# Fitting a nanobody to the helices and loops of PhoB

A tyrosine juts from a helix of the phosphate regulon transcriptional regulatory protein PhoB from Thermotogae, offering a binder both an aromatic ring and a hydrogen-bonding hydroxyl. The nanobody followed here was modelled against the surface around it. All structures and binding effects below were computed, not measured.

Target: MYTILIVEDDKDIREILKTYLKIENFEIVEAESLTSLRNILHQEKNIDILLLDLMLPDGNAVDEIPKIRSSNKDLGIIIISALNADREIILGIESGADDYITKPFNPREVTARVRALLKRIKKEENDKLVFGSLEIYHDSYTVIYKNEPIELTAKEFEILSLLSRNPDKIFSRDQIIDEIWFGDEYITDRVIDVHISMLRSKIGKEWIKTIRNIGYKFNKNAEAMFVPNKEEDNNE

Starting nanobody: EVQLVESGGGLVQPGRSLTLSCAASGFTISLFQMGWYRQAPGKQRELVAAIMGKSTQYADSVKGRFTISRDNAKNSIYLQMNSLRPEDTALYYCAASDFLLDEQYWGQGTQVTVSS

Co-folded model of the target and the binder:
């Protein structure tokens, strides 16, 4: 589910951290140097939390944190270090780390802080949905498509938000009226069709499928050139 | 059967040095936080030094005088006590913290007495 990168040159500390994090069902990647850290971050796209010792055999990692943060905005960064002076702790946080834990530590406390940080990161990501070039920010009523902001009316956005949050569900016109117009009896099926038509003209027709005689569905695979054959590969 | 056996205590003069040893059996110390505690008569037990991996922590009263170390091959930890003072007189305990089982294991202690 979530992947934790442990950067620590002390084999005993790495093994303690790995043992306790695996009990919490995290996937573990290990590094023992700044060089290994850089290689892993270049190759690995699925690191959720970085546990970073500052004192590594090839340098002090504190100077790397701003570089890592600038390229990895959503990466959780927790420093775990023997450096315990207030100056070092403040510098670590100011450099872009989310938390600072001094050695020796209680490994159960580390797992608790990892989970707390993940909850904060997950809450922020739940505000937005990303489907290839389409980014939908539900709290701010904002749509970015192919790196361009797209101006939607409030009703157009509400329809897009409803469909994109439930990409596997087909919504009938009556269901859309109930959810977005609160069942207003003056809103007809044609009003829905006009709003869908306007929405399609702004983001592209491939994003919303018409399911004949039933309703509308969000197409999360609108930009895929080759969709996996689910029927032949259904043993996945 | 987890066991911690301290040795190396004794009577010493102020300013002298002493080395305490703790041999562990029934578990591998490399996976644990290990430590030395002490208890003087009529006082509460206090942490003297802790070690996890190569990382160490010391009580303020012993910093610069005491050094904790470990030898994973001998499954043992040590406390080098330099510049001993009468206030260091105490029963010294070896301890291991098993955070997985939320347990702490203790030795029987070794007496250190610093007196003229």
């Amino acid at each position: 589910m979530y992947t934790i990168l442990i950067v620590e040159d002390d084999k005993d500390i790495r093994e303690i951290l790995k043992t306790y994090l695996k009990i919490e069902n995290f996937e573990i990647v290990e590094a023992e140097s700044l060089t290994s850290l850089r290689n892993i971050l270049h190759q690995e796209k699925n690191i959720d939390i970085l546990l970073l010792d500052l004192m590594l055999p090839d340098g002090n990692a504190v100077d790397e944190i701003p570089k890592i943060r600038s390229s990895n905005k959503d990466l959780g960064i927790i420093i775990i270090s023997a450096l315990n002076a207030d100056r070092e702790i403040i510098l670590g946080i100011e450099s872009g780390a989310d938390d600072y834990i001094t050695k020796p530590f209680n490994p159960r406390e580390v797992t608790a802080r990892v989970r707390a940080l993940l909850k904060r990161i997950k809450k922020e990501e739940n505000d937005k949905l990303v489907f290839g070039s389409l980014e939908i920010y539900h709290d701010s009523y904002t749509v970015i498509y192919k790196n361009e902001p797209i101006e939607l009316t409030a009703k157009e956005f509400e329809i897009l938000s409803l469909l994109s949050r439930n990409p596997d569900k087909i919504f009938s016109r009556d269901q859309i009226i109930d959810e977005i117009w609160f069942g207003d009896e003056y809103i007809t099926d044609r009003v829905i069709d006009v709003h869908i038509s306007m929405l399609r003209s702004k983001i592209g027709k491939e994003w919303i499928k018409t399911i004949r005689n039933i309703g509308y569905k969000f197409n999360k695979n609108a930009e895929a050139m080759f969709v996996p054959n689910k029927e032949e590969d259904n043993n996945e | 059967e987890v066991q911690l056996v301290e040795s190396g205590g004794g009577l010493v003069q102020p300013g002298r040095s002493l080395t305490l040893s703790c041999a562990a059996s029934g578990f591998t110390i490399s996976l644990f936080q290990m430590g030395w505690y002490r208890q003087a008569p009529g006082k509460q037990r206090e942490l003297v030094a802790a070690i996890m991996g190569k990382s160490t922590q010391y009580a303020d009263s012993v910093k610069g005088r005491f050094t904790i170390s470990r030898d994973n091959a001998k499954n043992s930890i040590y406390l080098q006590m330099n510049s001993l003072r009468p206030e260091d007189t105490a029963l010294y305990y070896c301890a291991a913290s098993d955070f997985l089982l939320d347990e702490q294991y203790w030795g029987q202690g070794t007496q250190v007495t610093v007196s003229s």

Residues are numbered sequentially along each chain, not by an antibody scheme. Every replacement was made in the nanobody, on the best design so far, called the template.

## CDR3 and the tyrosine patch

The first mutant combined Ser55Gly, Thr56Arg, Phe99Ser and Asp102Ser. In CDR2, Ser55 rested on target Lys103 and Thr56 grazed target Pro104. In CDR3, Phe99 lay against PhoB's Tyr20, Asn106 and Pro107, hydrogen-bonding to Tyr20 through its backbone, while Asp102 just reached target Arg108. The mutant was predicted to bind far worse. No reliable pose emerged, perhaps because serine could not cover the ring's footprint.

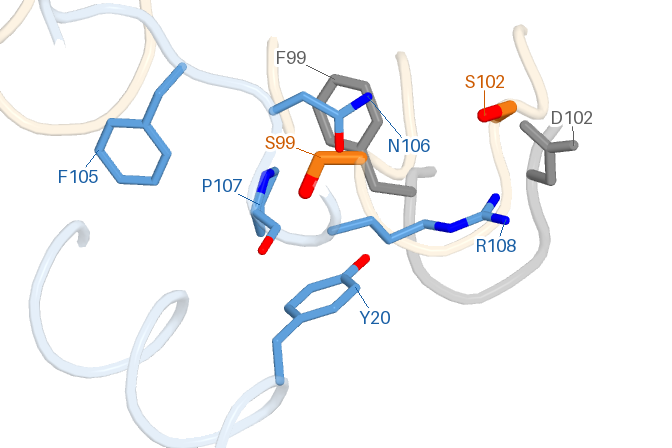
Phe99Ser and Asp102Ser on the template's pose, with old side chains gray, new ones orange, and target residues including Tyr20 and Arg108 blue. Dashes in these pictures mark polar contacts in a single prediction; a bond that most other predictions lack is treated as absent in the text.

Next, Phe99Trp enlarged that ring, and Gly53Asp changed a glycine that skimmed target Asp10, Asp12 and Ile13. The modelled interaction got much weaker, with no settled placement. A carboxylate near two aspartates may have been repelled, or tryptophan may have been too large.

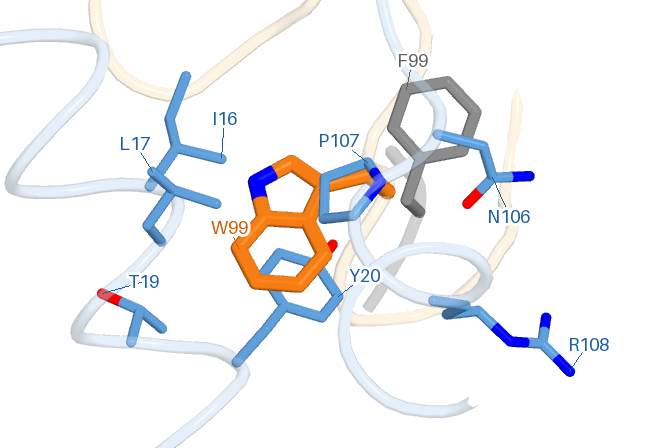
Phe99Trp on the template's pose, near target Tyr20, Asn106 and Pro107.

## CDR2 and the hydrophobic centre

Gln33Ser and Gln57His altered two glutamines, the former brushing target Pro104 and Phe105, the latter leaning on Pro104. This mutant was expected to be a far weaker binder. Its position was uncertain, and those modest contacts did not explain so large a loss.

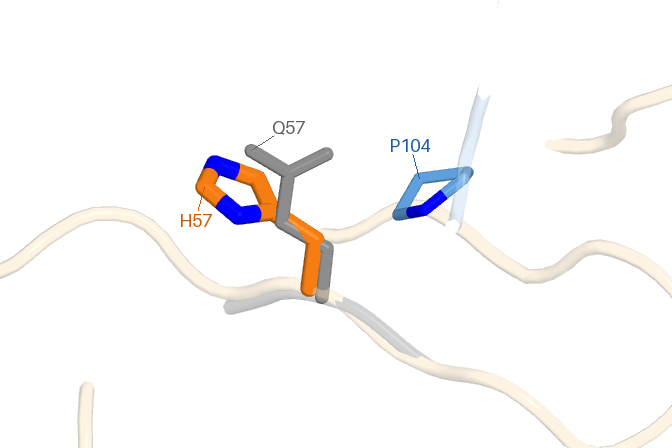
Gln57His beside target Pro104.

Gln33Met, Met52Phe, Gly53Leu and Ser55Gln came together. Met52 nestled among target Ile13, Ile16 and Phe105, Ser55 met target Lys103, and the other two made only glancing contact. Predicted binding was much worse, and no convincing complex formed. Enlarging three CDR2 residues at once plausibly crowded the interface.

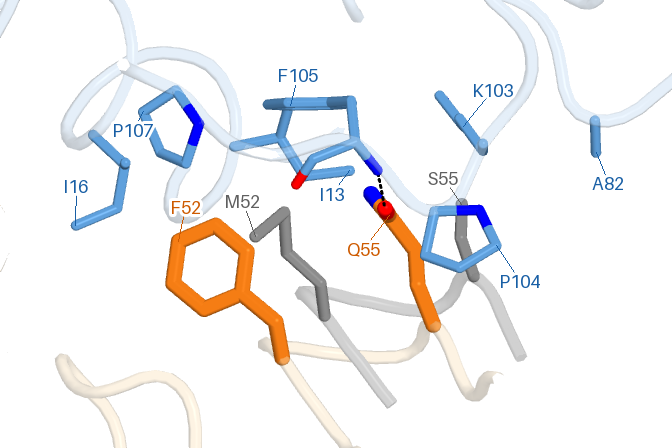
Met52Phe and Ser55Gln among target Ile13, Ile16, Lys103 and Phe105.

Met52Gln changed the same central methionine, alongside Ser97Asn, Asp102Glu and Glu103Ile. Asp102 lay at the edge of target Arg108, while Ser97 and Glu103 had no lasting contact with PhoB. The modelled interaction got stronger, and all four replacements entered the template.

Gln52 kept methionine's neighbours, added target Pro104 and hydrogen-bonded to the backbone of target Phe105. Glu102 settled against Arg108 in a salt bridge, and the nanobody's Lys54 gained packing against target Asp10. Glutamine is about as long as methionine but ends in an amide, and glutamate reaches one carbon farther than aspartate. Both probably helped, although neither was tested alone.

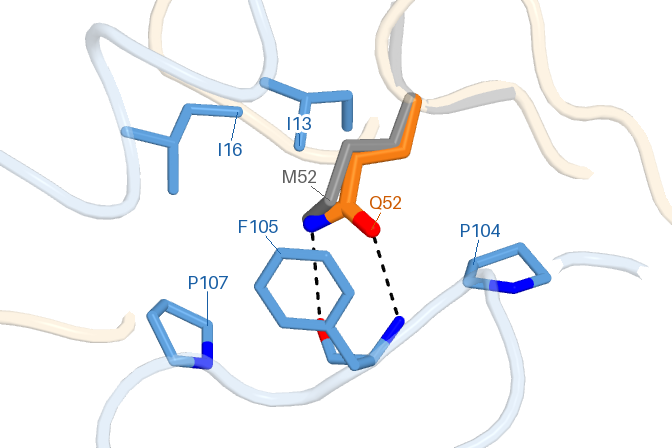
Met52Gln among target Ile13, Ile16, Pro104 and Phe105.

Gln52Ile then replaced that glutamine, paired with Lys54Tyr, where lysine held target Asp10 by packing and a backbone hydrogen bond. The pair was predicted to bind far worse and gave no dependable pose. Isoleucine branches early and lacks an amide, so it may have fitted poorly while forfeiting the bond to Phe105.

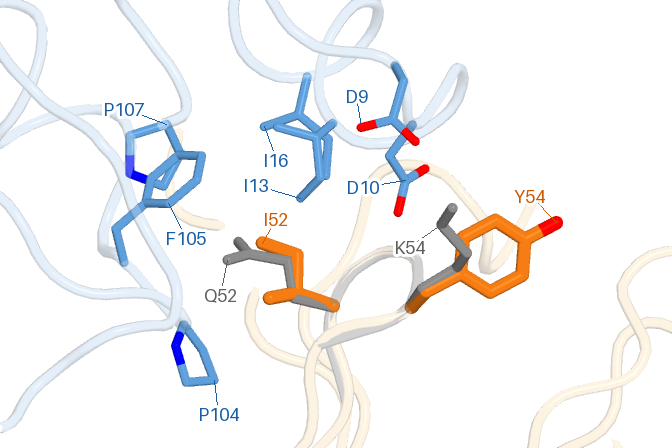
Gln52Ile and Lys54Tyr on the template's pose, near target Asp10, Ile13 and Phe105.

## CDR1 and CDR3 along the helices

Leu31Asn changed a leucine resting on target Glu15, and Glu102Asp shortened the partner of target Arg108. The result was expected to be a weaker binder. Asn31 only grazed target Ile16, Asp102 lost the salt bridge, and nanobody Arg70 came away from target Asp12. This supported the idea that reach mattered at 102, though losing leucine could also have contributed.

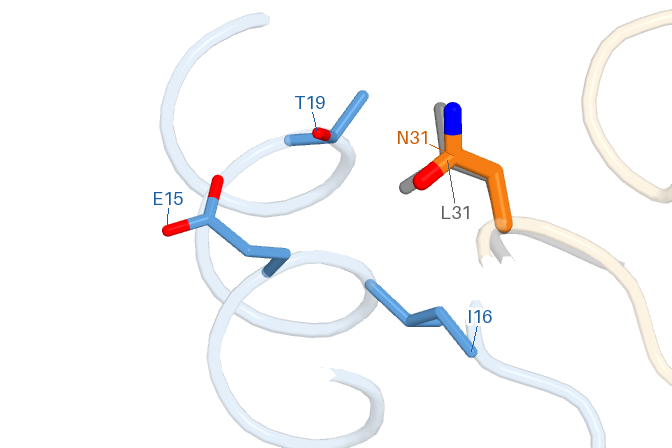
Leu31Asn beside target Glu15, Ile16 and Thr19.

Another mutant carried Leu31Trp, Gln52Leu, Phe99Asn and Leu100Val. The first three positions touched target Glu15, the hydrophobic centre and the tyrosine patch, respectively. Leu100 sat against target Tyr20 and Ile23, its backbone hydrogen-bonded to Tyr20 and Arg108. The modelled interaction became far weaker. No clear arrangement remained, probably because several anchors were disturbed together.

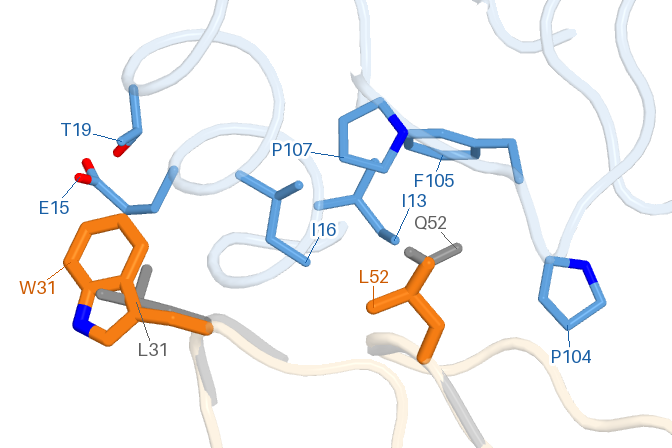
Gln52Leu and Leu31Trp on the template's pose, near target Glu15, Ile16 and Phe105.

Asp98Ser and Phe99Gln both faced target Tyr20, which the aspartate brushed and the phenylalanine pressed against. This mutant was predicted to bind much worse and could not be placed reliably. A flexible amide was likely a poor substitute for a flat ring beside tyrosine and proline.

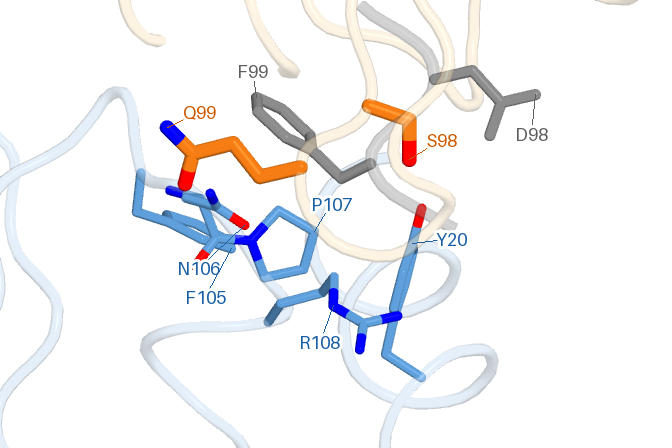
Phe99Gln and Asp98Ser on the template's pose, near target Tyr20, Asn106 and Pro107.

Leu31His, Gln33Ser, Phe99Asn and Leu100Met spanned the contacts with PhoB's Glu15, the fringe of its Pro104 loop, and its Tyr20 and Ile23. A far weaker binder was expected, with no well-defined pose. Making two hydrophobic contacts polar may have cost too much packing.

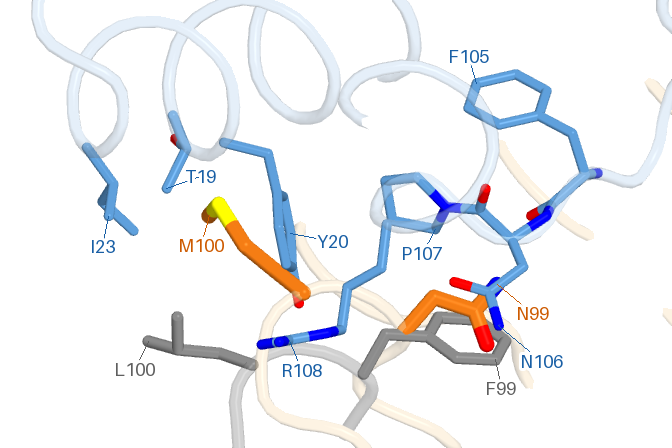
Phe99Asn and Leu100Met on the template's pose, near target Tyr20, Ile23 and Pro107.

## The lysine edge and the periphery

Phe32Tyr added a hydroxyl to a ring with no steady hold on PhoB, and Ser55Thr added a methyl group beside target Lys103. The mutant was predicted to bind better and became the template. Thr55 still met Lys103, Tyr32 remained unengaged, and nanobody Arg70 lost its packing against target Asp12. These contacts did not explain the gain, though threonine might have steadied the loop.

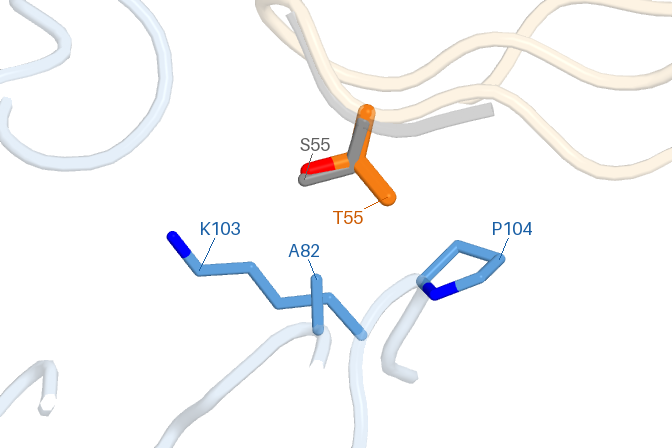
Ser55Thr beside target Ala82, Lys103 and Pro104.

Thr55Tyr and Phe99Ser put a ring at the Lys103 contact and removed one from the tyrosine patch. The modelled interaction got much weaker, leaving no trustworthy pose. Crowding at 55 or lost packing at 99 could have been responsible.

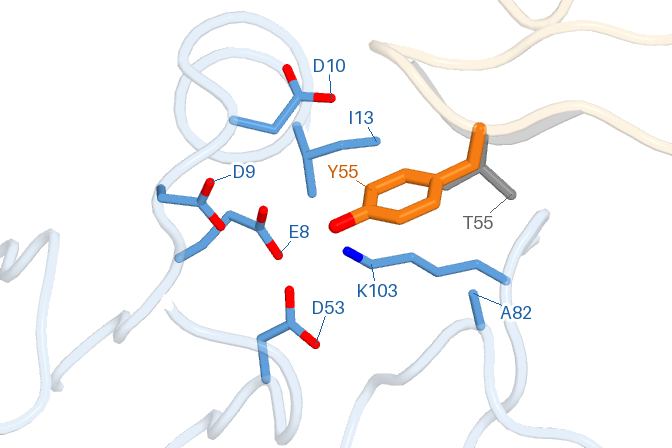
Thr55Tyr on the template's pose, near target Asp10, Ala82 and Lys103.

Thr55Tyr also appeared with Gln33Met, Gln52Ala and Gln57Val, all at positions touching the target stretch from Lys103 to Phe105. This combination was predicted to bind far worse, and its placement was unresolved. Alanine presumably left a gap where Gln52 had packed and hydrogen-bonded.

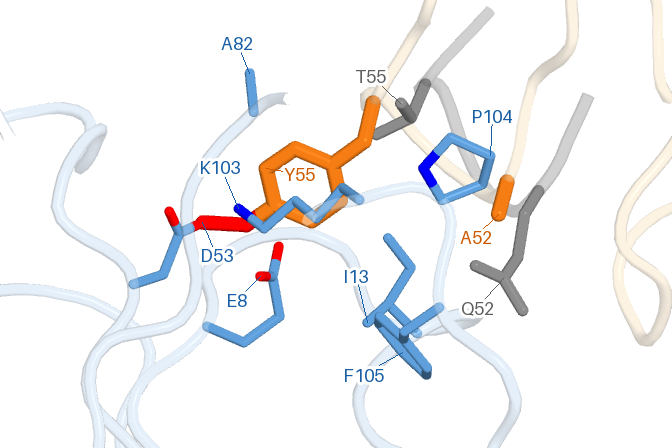
Thr55Tyr and Gln52Ala near target Ile13, Lys103, Pro104 and Phe105.

Ile29Phe in CDR1 and Gln104Ile in CDR3 replaced residues with no persistent target contact. The mutant was expected to be a stronger binder, and both replacements were kept. Neither new residue engaged PhoB, but nanobody Leu31 now also lay against target Ile16, suggesting an indirect adjustment of the loop.

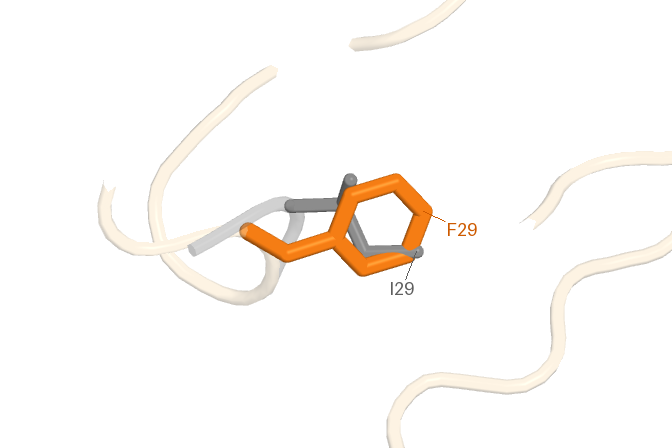
Ile29Phe, with no target residue close enough to draw.

## The whole interface

That mutant was the best overall, with a confidently modelled interface and far better predicted binding than the start. It carried Ile29Phe, Phe32Tyr, Met52Gln, Ser55Thr, Ser97Asn, Asp102Glu, Glu103Ile and Gln104Ile.

Final nanobody: EVQLVESGGGLVQPGRSLTLSCAASGFTFSLYQMGWYRQAPGKQRELVAAIQGKTTQYADSVKGRFTISRDNAKNSIYLQMNSLRPEDTALYYCAANDFLLEIIYWGQGTQVTVSS

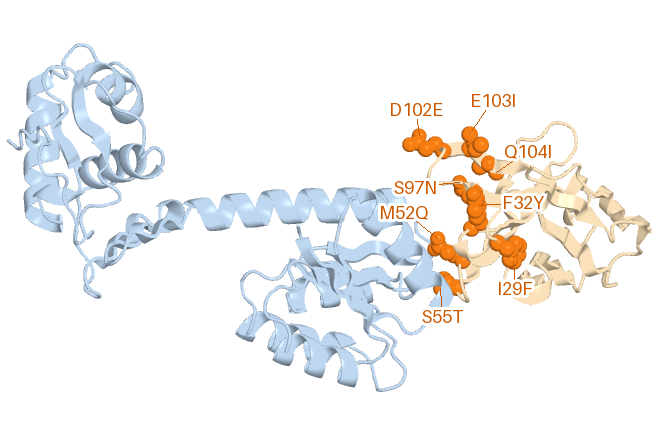
The final complex, with PhoB pale blue, the nanobody pale orange and side chains that differ from the start as orange spheres.

The predictions favored glutamine at nanobody position 52, slim enough for the hydrophobic centre yet able to bond to target Phe105's backbone, and glutamate at 102 to reach target Arg108. They favored keeping hydrophobic Phe99 and Leu100 around target Tyr20, Leu31 along the same helix, and compact Thr55 with Gln57 against target Lys103 and Pro104. Hydrogen bonds from the nanobody's Lys54 backbone and Asn72 to target Asp10 and Asp12 completed the interface.

Because replacements always came in groups, the things to avoid remain inferences: polar or oversized residues at 99, a shorter side chain at 102, branched, aromatic or tiny residues at 52, and bulky additions from 53 to 55.